Mutating an antibody Fv against ribosomal protein bL9

The surface covered in this example is a helical stretch crowded with acidic and basic side chains, together with a nearby loop and strand. It belongs to large ribosomal subunit protein bL9 (rplI) from Lachnospira eligens, and the sequence used may be one domain of it.

Target: MDVILLEDVKTLGKKGQIVKINDGYARNYVLPKKLGIEATAKNLNDLKLARKREEKEAAEELAAAKELAAKIKECTVTVSMKTGEGGRTFGTVSTKEVAEEAKKQLGLDIDKKKMKLDVPIKALGNYIIQIKLHKDVTAELTVKVVEK

Starting antibody: VH: EVQLVESGGGLVQPGRSLRLSCTASGFTFSDHYMDWVRQAPGKGLEWVAEIRNKANSYITYYAESVKGRFTISRDDSKSIVYLQMNSLRTEDTALYYCARGYSTSWYRYFDYWGKGTTVTVSS VL: DIQMTQSPSSVSASVGDRVTITCRASQSISSYLNWYQQKPGKAPKLLIYDASSLQSGVPSRFSGSGSGTDFTLTISSLQPEDFASYFCQQSYDTPYTFGGGTKVEME

Here is the predicted structure of the unmutated complex.
Amino acid sequence: MDVILLEDVKTLGKKGQIVKINDGYARNYVLPKKLGIEATAKNLNDLKLARKREEKEAAEELAAAKELAAKIKECTVTVSMKTGEGGRTFGTVSTKEVAEEAKKQLGLDIDKKKMKLDVPIKALGNYIIQIKLHKDVTAELTVKVVEK
Amino acid sequence: EVQLVESGGGLVQPGRSLRLSCTASGFTFSDHYMDWVRQAPGKGLEWVAEIRNKANSYITYYAESVKGRFTISRDDSKSIVYLQMNSLRTEDTALYYCARGYSTSWYRYFDYWGKGTTVTVSS
Amino acid sequence: DIQMTQSPSSVSASVGDRVTITCRASQSISSYLNWYQQKPGKAPKLLIYDASSLQSGVPSRFSGSGSGTDFTLTISSLQPEDFASYFCQQSYDTPYTFGGGTKVEME
């Protein structure tokens, strides 16, 4: 029986390979354990179509993330801090505050859990926040911190 | 309980614009794809547009009949999906359903539907 | 675009009858086919997804079969509440397309 492996199987081969195995072994172990499926013309075609759809969707997701990253690179979010005597600032600007202001000012819905600050925002000035949009795409958002 | 409530339908003249809204409740809105499906009077169902979730970068898709005229968008903080319909034509006359896209790795289907909002485009 | 051809366009049947509705895709869509029921004045309801998987809360008299281009919805013993319109829909690729519908009417 020809079987398409759905997982790496040490004694048989790698995921995605077509292997010829004993019918009894296929019917009593490999197929019931969902380690593979029979390599019929229908199953091969169905897997090809599923892979093609997944590849198309992955490519579209990556392209959208790159486009969004390019747009974010040109953006600036303004956040206010309270200042006290002598112009000293109090507290820090959180990723939550930045995400809220990005939505208000730019209409961007950014997951604060995907934001990374290299340096805590404790003073007025310009900062860059990294945003992970995709496993292969990181955007940079400029945050301008001004006096309230 | 999952609820989808459409609003913003009405009677408009050809060439005008309309914005539909769909307010969602009873589920984690930000995890789902959201779709618009329309049904002309006495006719079958026609898929119009889809917007995917944040994990999929909010990518949008459109039926050829509406591409360039309609824009789907969403506000995850308010659990609302929108359909901006520009340059309306008489053939856009339909009941517009908001549908929840169930999003697992292999399956896409519309498991919950609103009651729809009626758009009539007439001179 | 993937065209979905649904037949028949209508069927007259009695309670207890077996009803078979077919749907054909213009290209292979693997098993990415859904079936919906729509009663007059109501929104569509998902019956079957992935060609043959029964949605939660749907009676077992409904079944789906097929893969590739040819698909079938079967109602094994029609009940009074099953008089409705039925639509297939491919979910393989955008634009997602529906069949033209089948109206199941009381004879």
């Amino acid at each position: 029986m020809d079987v398409i492996l759905l997982e790496d199987v040490k004694t048989l081969g790698k995921k995605g390979q077509i292997v010829k195995i004993n019918d009894g072994y296929a019917r009593n172990y490999v197929l019931p354990k969902k380690l593979g499926i029979e390599a019929t013309a229908k199953n091969l075609n169905d897997l090809k179509l599923a892979r093609k759809r997944e590849e198309k969707e992955a490519a579209e997701e990556l392209a959208a993330a790159k486009e969004l990253a390019a747009k974010i690179k040109e953006c600036t979010v303004t956040v206010s801090m309270k200042t006290g005597e002598g112009g000293r600032t109090f507290g820090t600007v959180s990723t939550k505050e930045v995400a809220e202001e990005a939505k208000k000012q730019l209409g961007l819905d950014i997951d604060k859990k995907k934001m990374k600050l290299d340096v805590p925002i404790k003073a007025l000035g310009n900062y860059i926040i990294q945003i992970k949009l995709h496993k292969d795409v990181t955007a940079e958002l400029t945050v301008k911190v001004v006096e309230k | 309980e999952v609820q989808l409530v459409e609003s913003g339908g009405g009677l408009v003249q050809p060439g005008r614009s309309l914005r539909l809204s769909c307010t969602a409740s009873g589920f984690t809105f930000s995890d789902h794809y959201m779709d618009w499906v329309r049904q002309a009077p006495g006719k079958g169902l026609e898929w119009v547009a889809e917007i995917r979730n944040k994990a999929n970068s909010y990518i949008t898709y459109y039926a050829e009949s509406v591409k360039g005229r309609f824009t789907i968008s969403r506000d995850d903080s308010k659990s609302i999906v929108y359909l901006q319909m520009n340059s309306l034509r008489t053939e856009d006359t339909a009941l517009y359903y908001c549908a929840r896209g169930y999003s697992t790795s292999w399956y896409r289907y519309f498991d919950y539907w609103g009651k729809g909002t009626t758009v009539t485009v007439s001179s | 675009d993937i065209q979905m051809t649904q037949s028949p366009s209508s069927v007259s049947a009695s309670v207890g009858d077996r009803v078979t509705i077919t749907c054909r895709a213009s290209q292979s869509i693997s098993s990415y086919l859904n079936w919906y029921q729509q009663k007059p004045g109501k929104a569509p309801k998902l019956l079957i997804y992935d060609a043959s998987s029964l949605q939660s809360g749907v009676p077992s008299r409904f079944s789906g079969s097929g893969s590739g281009t040819d698909f079938t919805l079967t109602i094994s013993s029609l009940q009074p509440e099953d008089f409705a319109s039925y639509f297939c829909q491919q979910s393989y690729d955008t634009p997602y397309t529906f069949g033209g519908g089948t109206k199941v009417e009381m004879e």

Numbering runs sequentially along each chain, and antibody residues are marked heavy or light. All structures and outcomes here were computed, with each design judged at its predicted interface, and none was measured.

Round 1 combined heavy I59T with light S31Y, and predicted binding was just as poor as at the start. Neither the starting antibody nor this variant could be placed reliably on the target, so there were no contacts to compare.

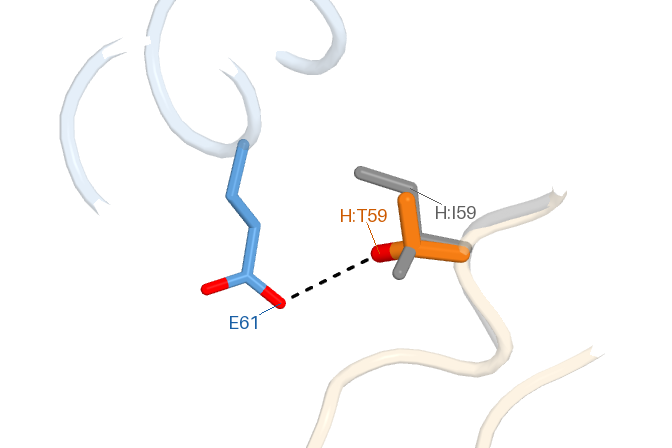
Heavy I59T near target Glu61, with the old side chain gray, the new one orange and the target blue. In every panel, a dashed line is a polar contact in that particular model; the text follows the consensus of the predictions, so the two can differ.

Round 2 looked at heavy I59T with light S30Y and D93S, which did nothing for predicted binding. Adding an aromatic ring and removing an acid on the light chain left the placement uncertain.

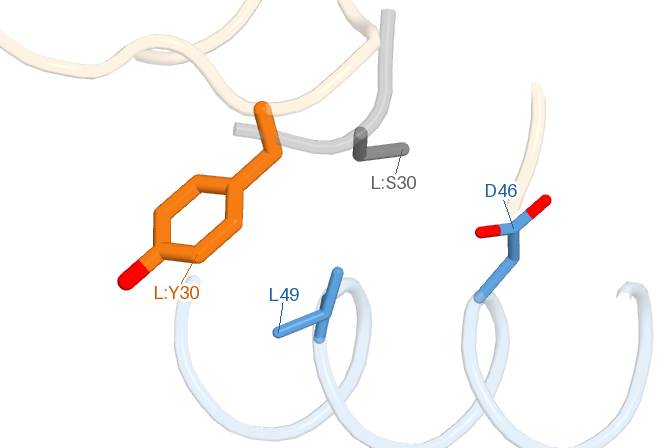
Light S30Y with target Asp46 and Leu49.

In round 3, heavy D31R and I59T with light D93S made the modelled antibody no more or less sticky. A more positive charge did not settle it on a site, and the starting sequence remained the best design so far.

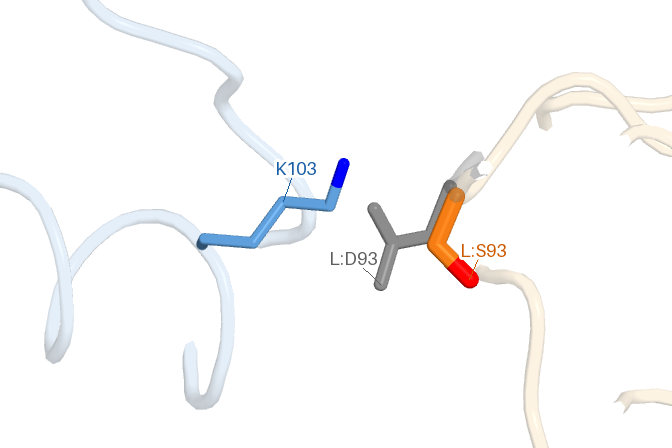
Light D93S with target Lys103.

With heavy N53D, N56R, S57Y and I59T and light D50A in round 4, predicted binding went up sharply. A credible complex emerged, with the second heavy-chain binding loop, CDR-H2, gathered around target Glu61. Heavy Arg56 formed a salt bridge to that glutamate, heavy Thr59 rested against it, and heavy Tyr57 lay against both it and target His134. Heavy Asp53 and light Ala50 made no lasting contact.

Tyrosine offers much more packing surface than serine, which may have helped anchor the loop. No single mutation can take the credit, although heavy I59T had not been enough in earlier combinations. All five were carried forward.

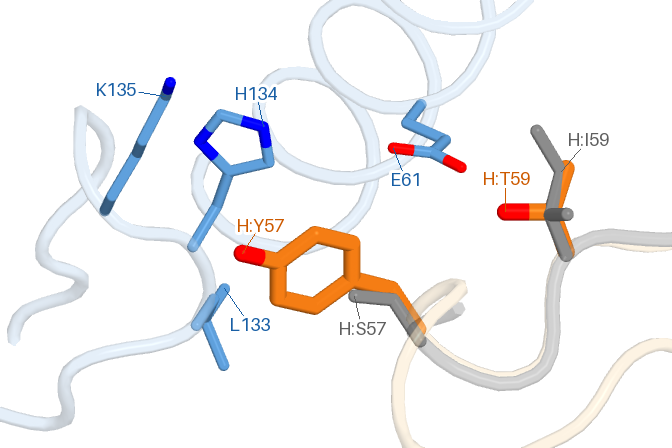
Heavy S57Y and I59T with target Glu61, Leu133, His134 and Lys135.

Round 5 tried heavy W106F and R108Q with light S28A, and the variant was predicted to bind about as tightly as the best design so far. Heavy Trp106 had lain against target Leu6, Ile37, Asp46 and Leu47, whereas the smaller phenylalanine met target Ala50. Heavy Arg108 had paired with target Glu57 while sitting beside the like charge of target Arg53, and glutamine exchanged both for a hydrogen bond to that arginine. Light position 28 only grazed target Leu49 either way. Gains and losses may have cancelled, and the mutations were dropped.

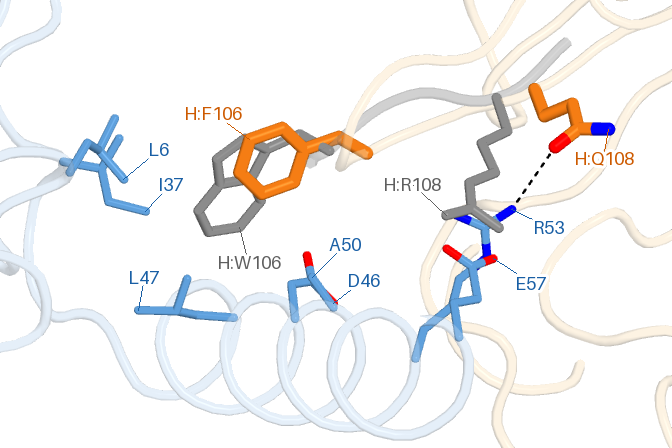
Heavy W106F and R108Q with target Leu6, Ile37, Asp46, Leu47, Ala50, Arg53 and Glu57.

Round 6 examined heavy Y102S with light S31Y and A50K, and the prediction was enhanced binding. Light Ser31 had hydrogen-bonded to target Lys42, while the tyrosine leaned on target Asp46. The other two positions had no stable contact before or after.

The antibody also shifted. Heavy Lys54 moved its salt bridge from target Asp111 to Asp109, and heavy Tyr57 traded contact with target His134 for Ala64. The benefit may therefore have come from the new seating as much as from any one side chain. All three mutations were kept.

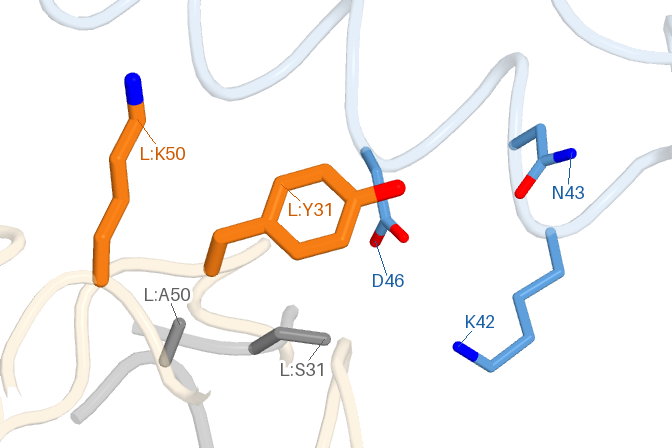
Light S31Y and A50K with target Lys42, Asn43 and Asp46.

In round 7, heavy K54H with light S28L, Y92W and D93Q rendered the modelled antibody far less sticky, and it no longer had a dependable placement. Heavy Lys54 had paired with target Asp109, and light Asp93 with target Lys56. Light Tyr92 had packed and hydrogen-bonded at target Leu49 and Arg53, while light Ser28 was peripheral. Removing complementary charges while enlarging a well-seated ring probably disturbed too much at once. The set was discarded.

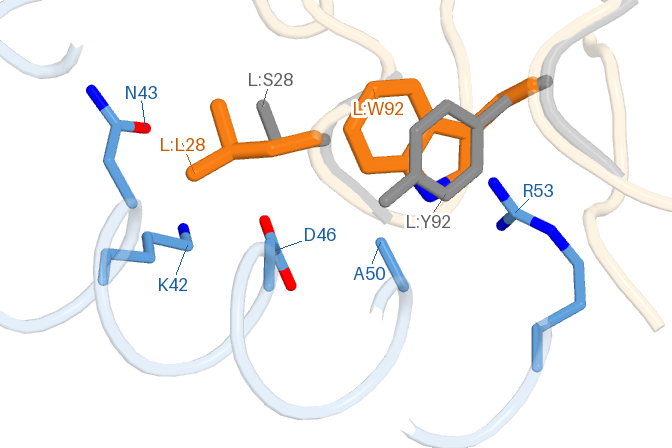
Light Y92W and S28L with target Lys42, Asn43, Asp46, Ala50 and Arg53.

With heavy R52N and A55K and light S28W, S30V and Y32W in round 8, predicted binding fell steeply, leaving no trustworthy complex. Heavy Arg52 had formed a salt bridge with target Glu57, which neutral asparagine cannot do. Light Ser30 had hydrogen-bonded to the backbone of target Asp46, and valine lacks its hydroxyl. Light Tyr32 had fitted against target Ala50 and Arg53, while the other two positions only brushed the surface. Any of these changes could have contributed, and none was kept.

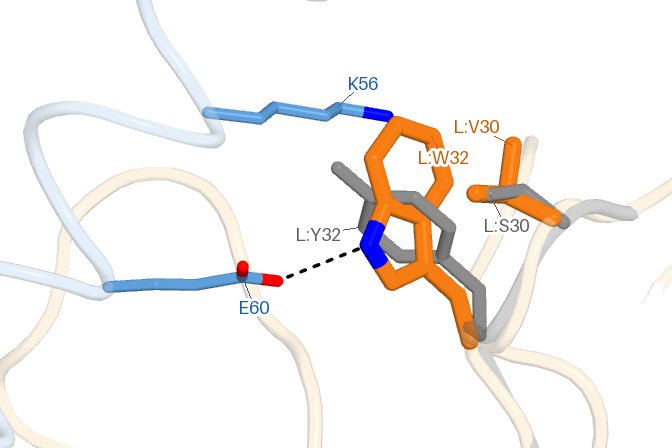
Light Y32W and S30V with target Lys56 and Glu60.

Round 9 brought heavy D53N, R56N and W106Y with light K50A and T94R, and the antibody was predicted to bind slightly more tightly. Light Thr94 had made no steady contact, but arginine reached target Glu57 and Glu60 with salt bridges, at the price of approaching target Lys56. Heavy Asn56 gave up the salt bridge to target Glu61. Heavy position 106 kept its hydrogen bond to target Arg53, made through the backbone, and heavy 53 and light 50 stayed out of contact.

The new charge pairs plausibly just outweighed the costs, though the arginine was not tested alone. This became the best design so far.

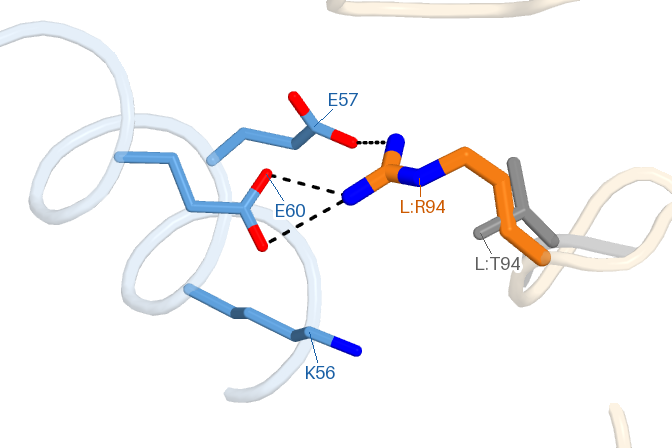
Light T94R with target Lys56, Glu57 and Glu60.

Round 10 looked at heavy A55D and light Y31W, which had little effect on predicted binding. Light Tyr31 by now rested on target Ala50, and tryptophan extended that contact to Asp46 and Leu47. Heavy position 55 still only skimmed target Glu61. Hydrogen bonds from heavy Tyr58 to target Asp109 and from light Ser67 to target Lys42 disappeared, perhaps offsetting the added packing. Neither mutation was retained.

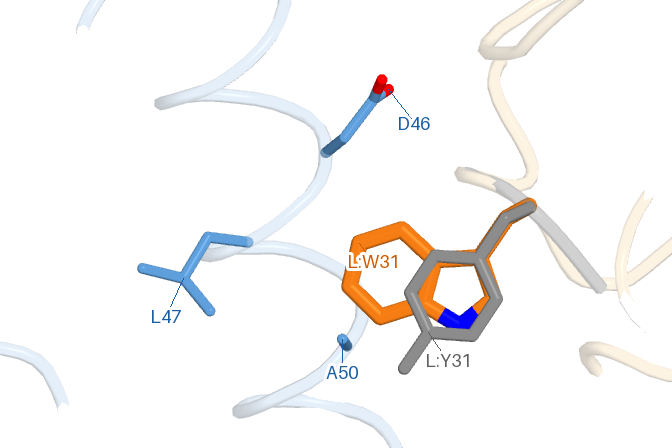
Light Y31W with target Asp46, Leu47 and Ala50.

In round 11, heavy N56K and light Y96W left the modelled antibody about as sticky as before. The lysine restored a salt bridge to target Glu61, and the tryptophan just reached target Arg53 from a position that had been out of contact. However, light Arg94 lost its pairing with target Glu57, and heavy Tyr61 its hydrogen bond to target Glu60. As in round 9, a positive charge at heavy 56 appeared optional. Both mutations were set aside.

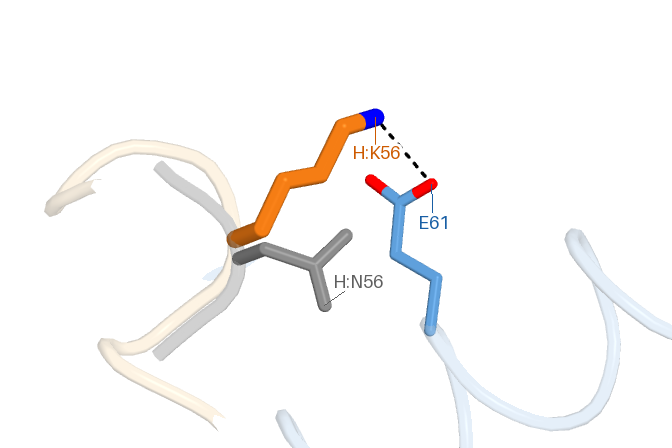
Heavy N56K with target Glu61.

With heavy Y106R and R108D and light R94T in round 12, predicted binding went down a long way, and the placement became uncertain. Threonine could not keep the salt bridges of light Arg94 to target Glu57 and Glu60, but earlier designs had docked with threonine there. That casts suspicion on the charge changes in CDR-H3, where heavy Tyr106 had bonded to target Arg53 through its backbone and heavy Arg108 had grazed the same residue. The mutations were rejected.

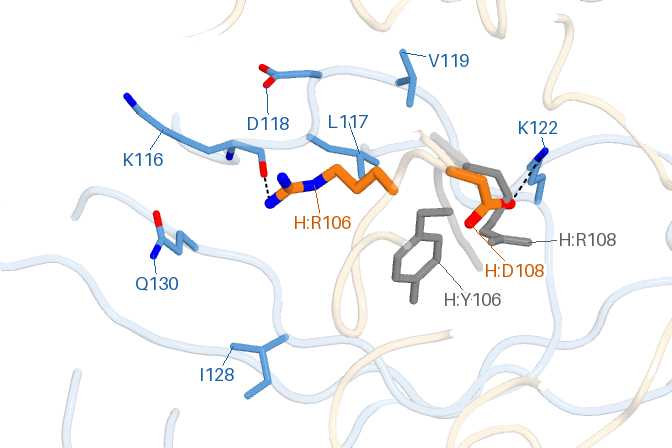
Heavy Y106R and R108D with target Lys116, Leu117, Asp118, Val119, Lys122, Ile128 and Gln130.

Round 13 tested heavy Y107D and R108H, and the variant was expected to bind much like the best design so far. Both original residues had only brushed target Arg53. The aspartate made no lasting contact, while the histidine gained a hydrogen bond to that arginine. The contacts do not explain why this brought no benefit, and the pair was not kept.

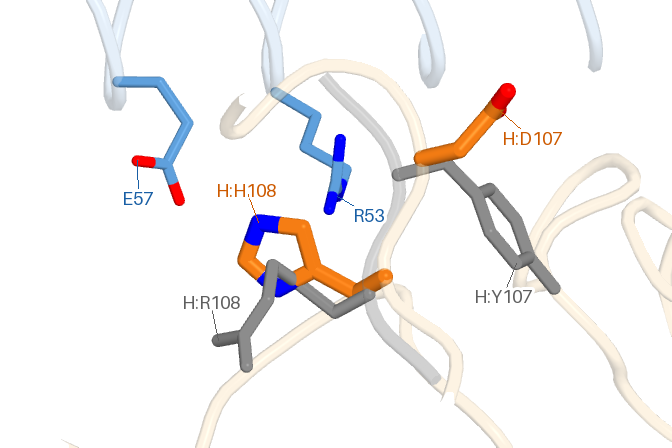
Heavy R108H and Y107D with target Arg53 and Glu57.

Round 14 examined light Y31W and S53E, and the prediction was essentially unchanged binding. Tryptophan again spread from target Ala50 onto Asp46 and Leu47, while light position 53 stayed out of contact. Together with round 10, this suggested that a ring larger than tyrosine added little here. Neither mutation was carried forward.

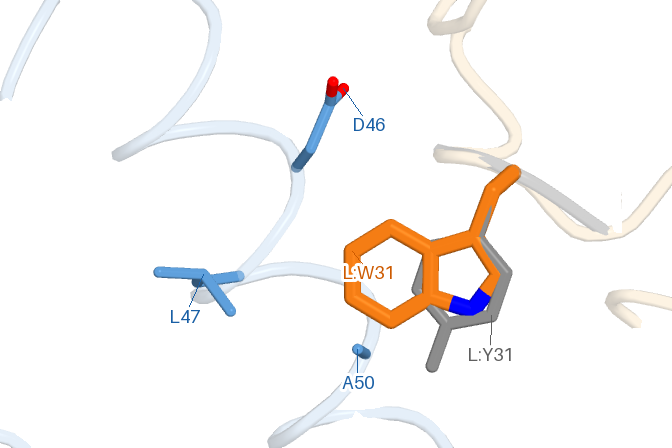
Light Y31W beside target Asp46, Leu47 and Ala50.

The best design overall came from round 9. It had a confidently modelled interface and was predicted to bind far better than the start, from which it differed by heavy S57Y, I59T, Y102S and W106Y and light S31Y, D50A and T94R.

Final antibody: VH: EVQLVESGGGLVQPGRSLRLSCTASGFTFSDHYMDWVRQAPGKGLEWVAEIRNKANYYTTYYAESVKGRFTISRDDSKSIVYLQMNSLRTEDTALYYCARGSSTSYYRYFDYWGKGTTVTVSS VL: DIQMTQSPSSVSASVGDRVTITCRASQSISYYLNWYQQKPGKAPKLLIYAASSLQSGVPSRFSGSGSGTDFTLTISSLQPEDFASYFCQQSYDRPYTFGGGTKVEME

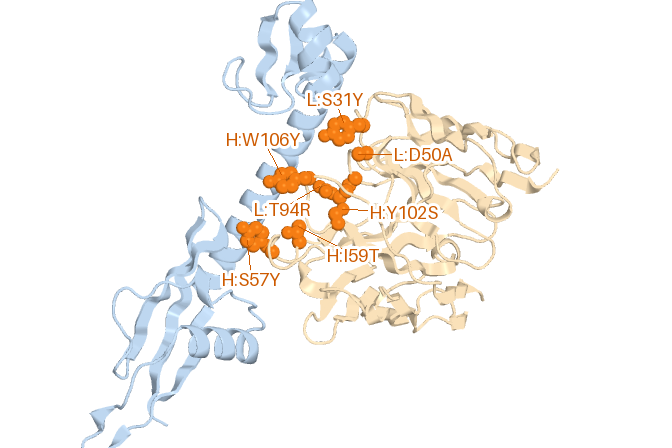
The whole final complex, with the target pale blue, the antibody pale orange and side chains that differ from the start as orange spheres.

The predictions favored a binder that matched this target's charges locally. Basic side chains faced the acids, with heavy Arg52 at target Glu57, light Arg94 at target Glu57 and Glu60, and heavy Lys54 at target Asp109, while acidic light Asp93 faced target Lys56. Tyrosines supplied much of the packing: heavy Tyr57 against target Glu61, Ala64, Ala65 and Leu133, and light Tyr31, Tyr32 and Tyr92 along target Leu49, Ala50 and Arg53. Backbone hydrogen bonds tied both CDR3 loops to target Arg53, and small, polar light Ser30 met target Asp46.

The predictions disfavored combinations that stripped the charges at heavy 52, heavy 54 or light 93 while putting tryptophan at light 32 or 92, as well as the one placing arginine at heavy 106 and aspartate at heavy 108, though no individual culprit was isolated. Extra bulk at light 31 and a restored charge at heavy 56 brought no clear computed gain, so a new contact was best judged alongside whatever the rest of the interface gave up.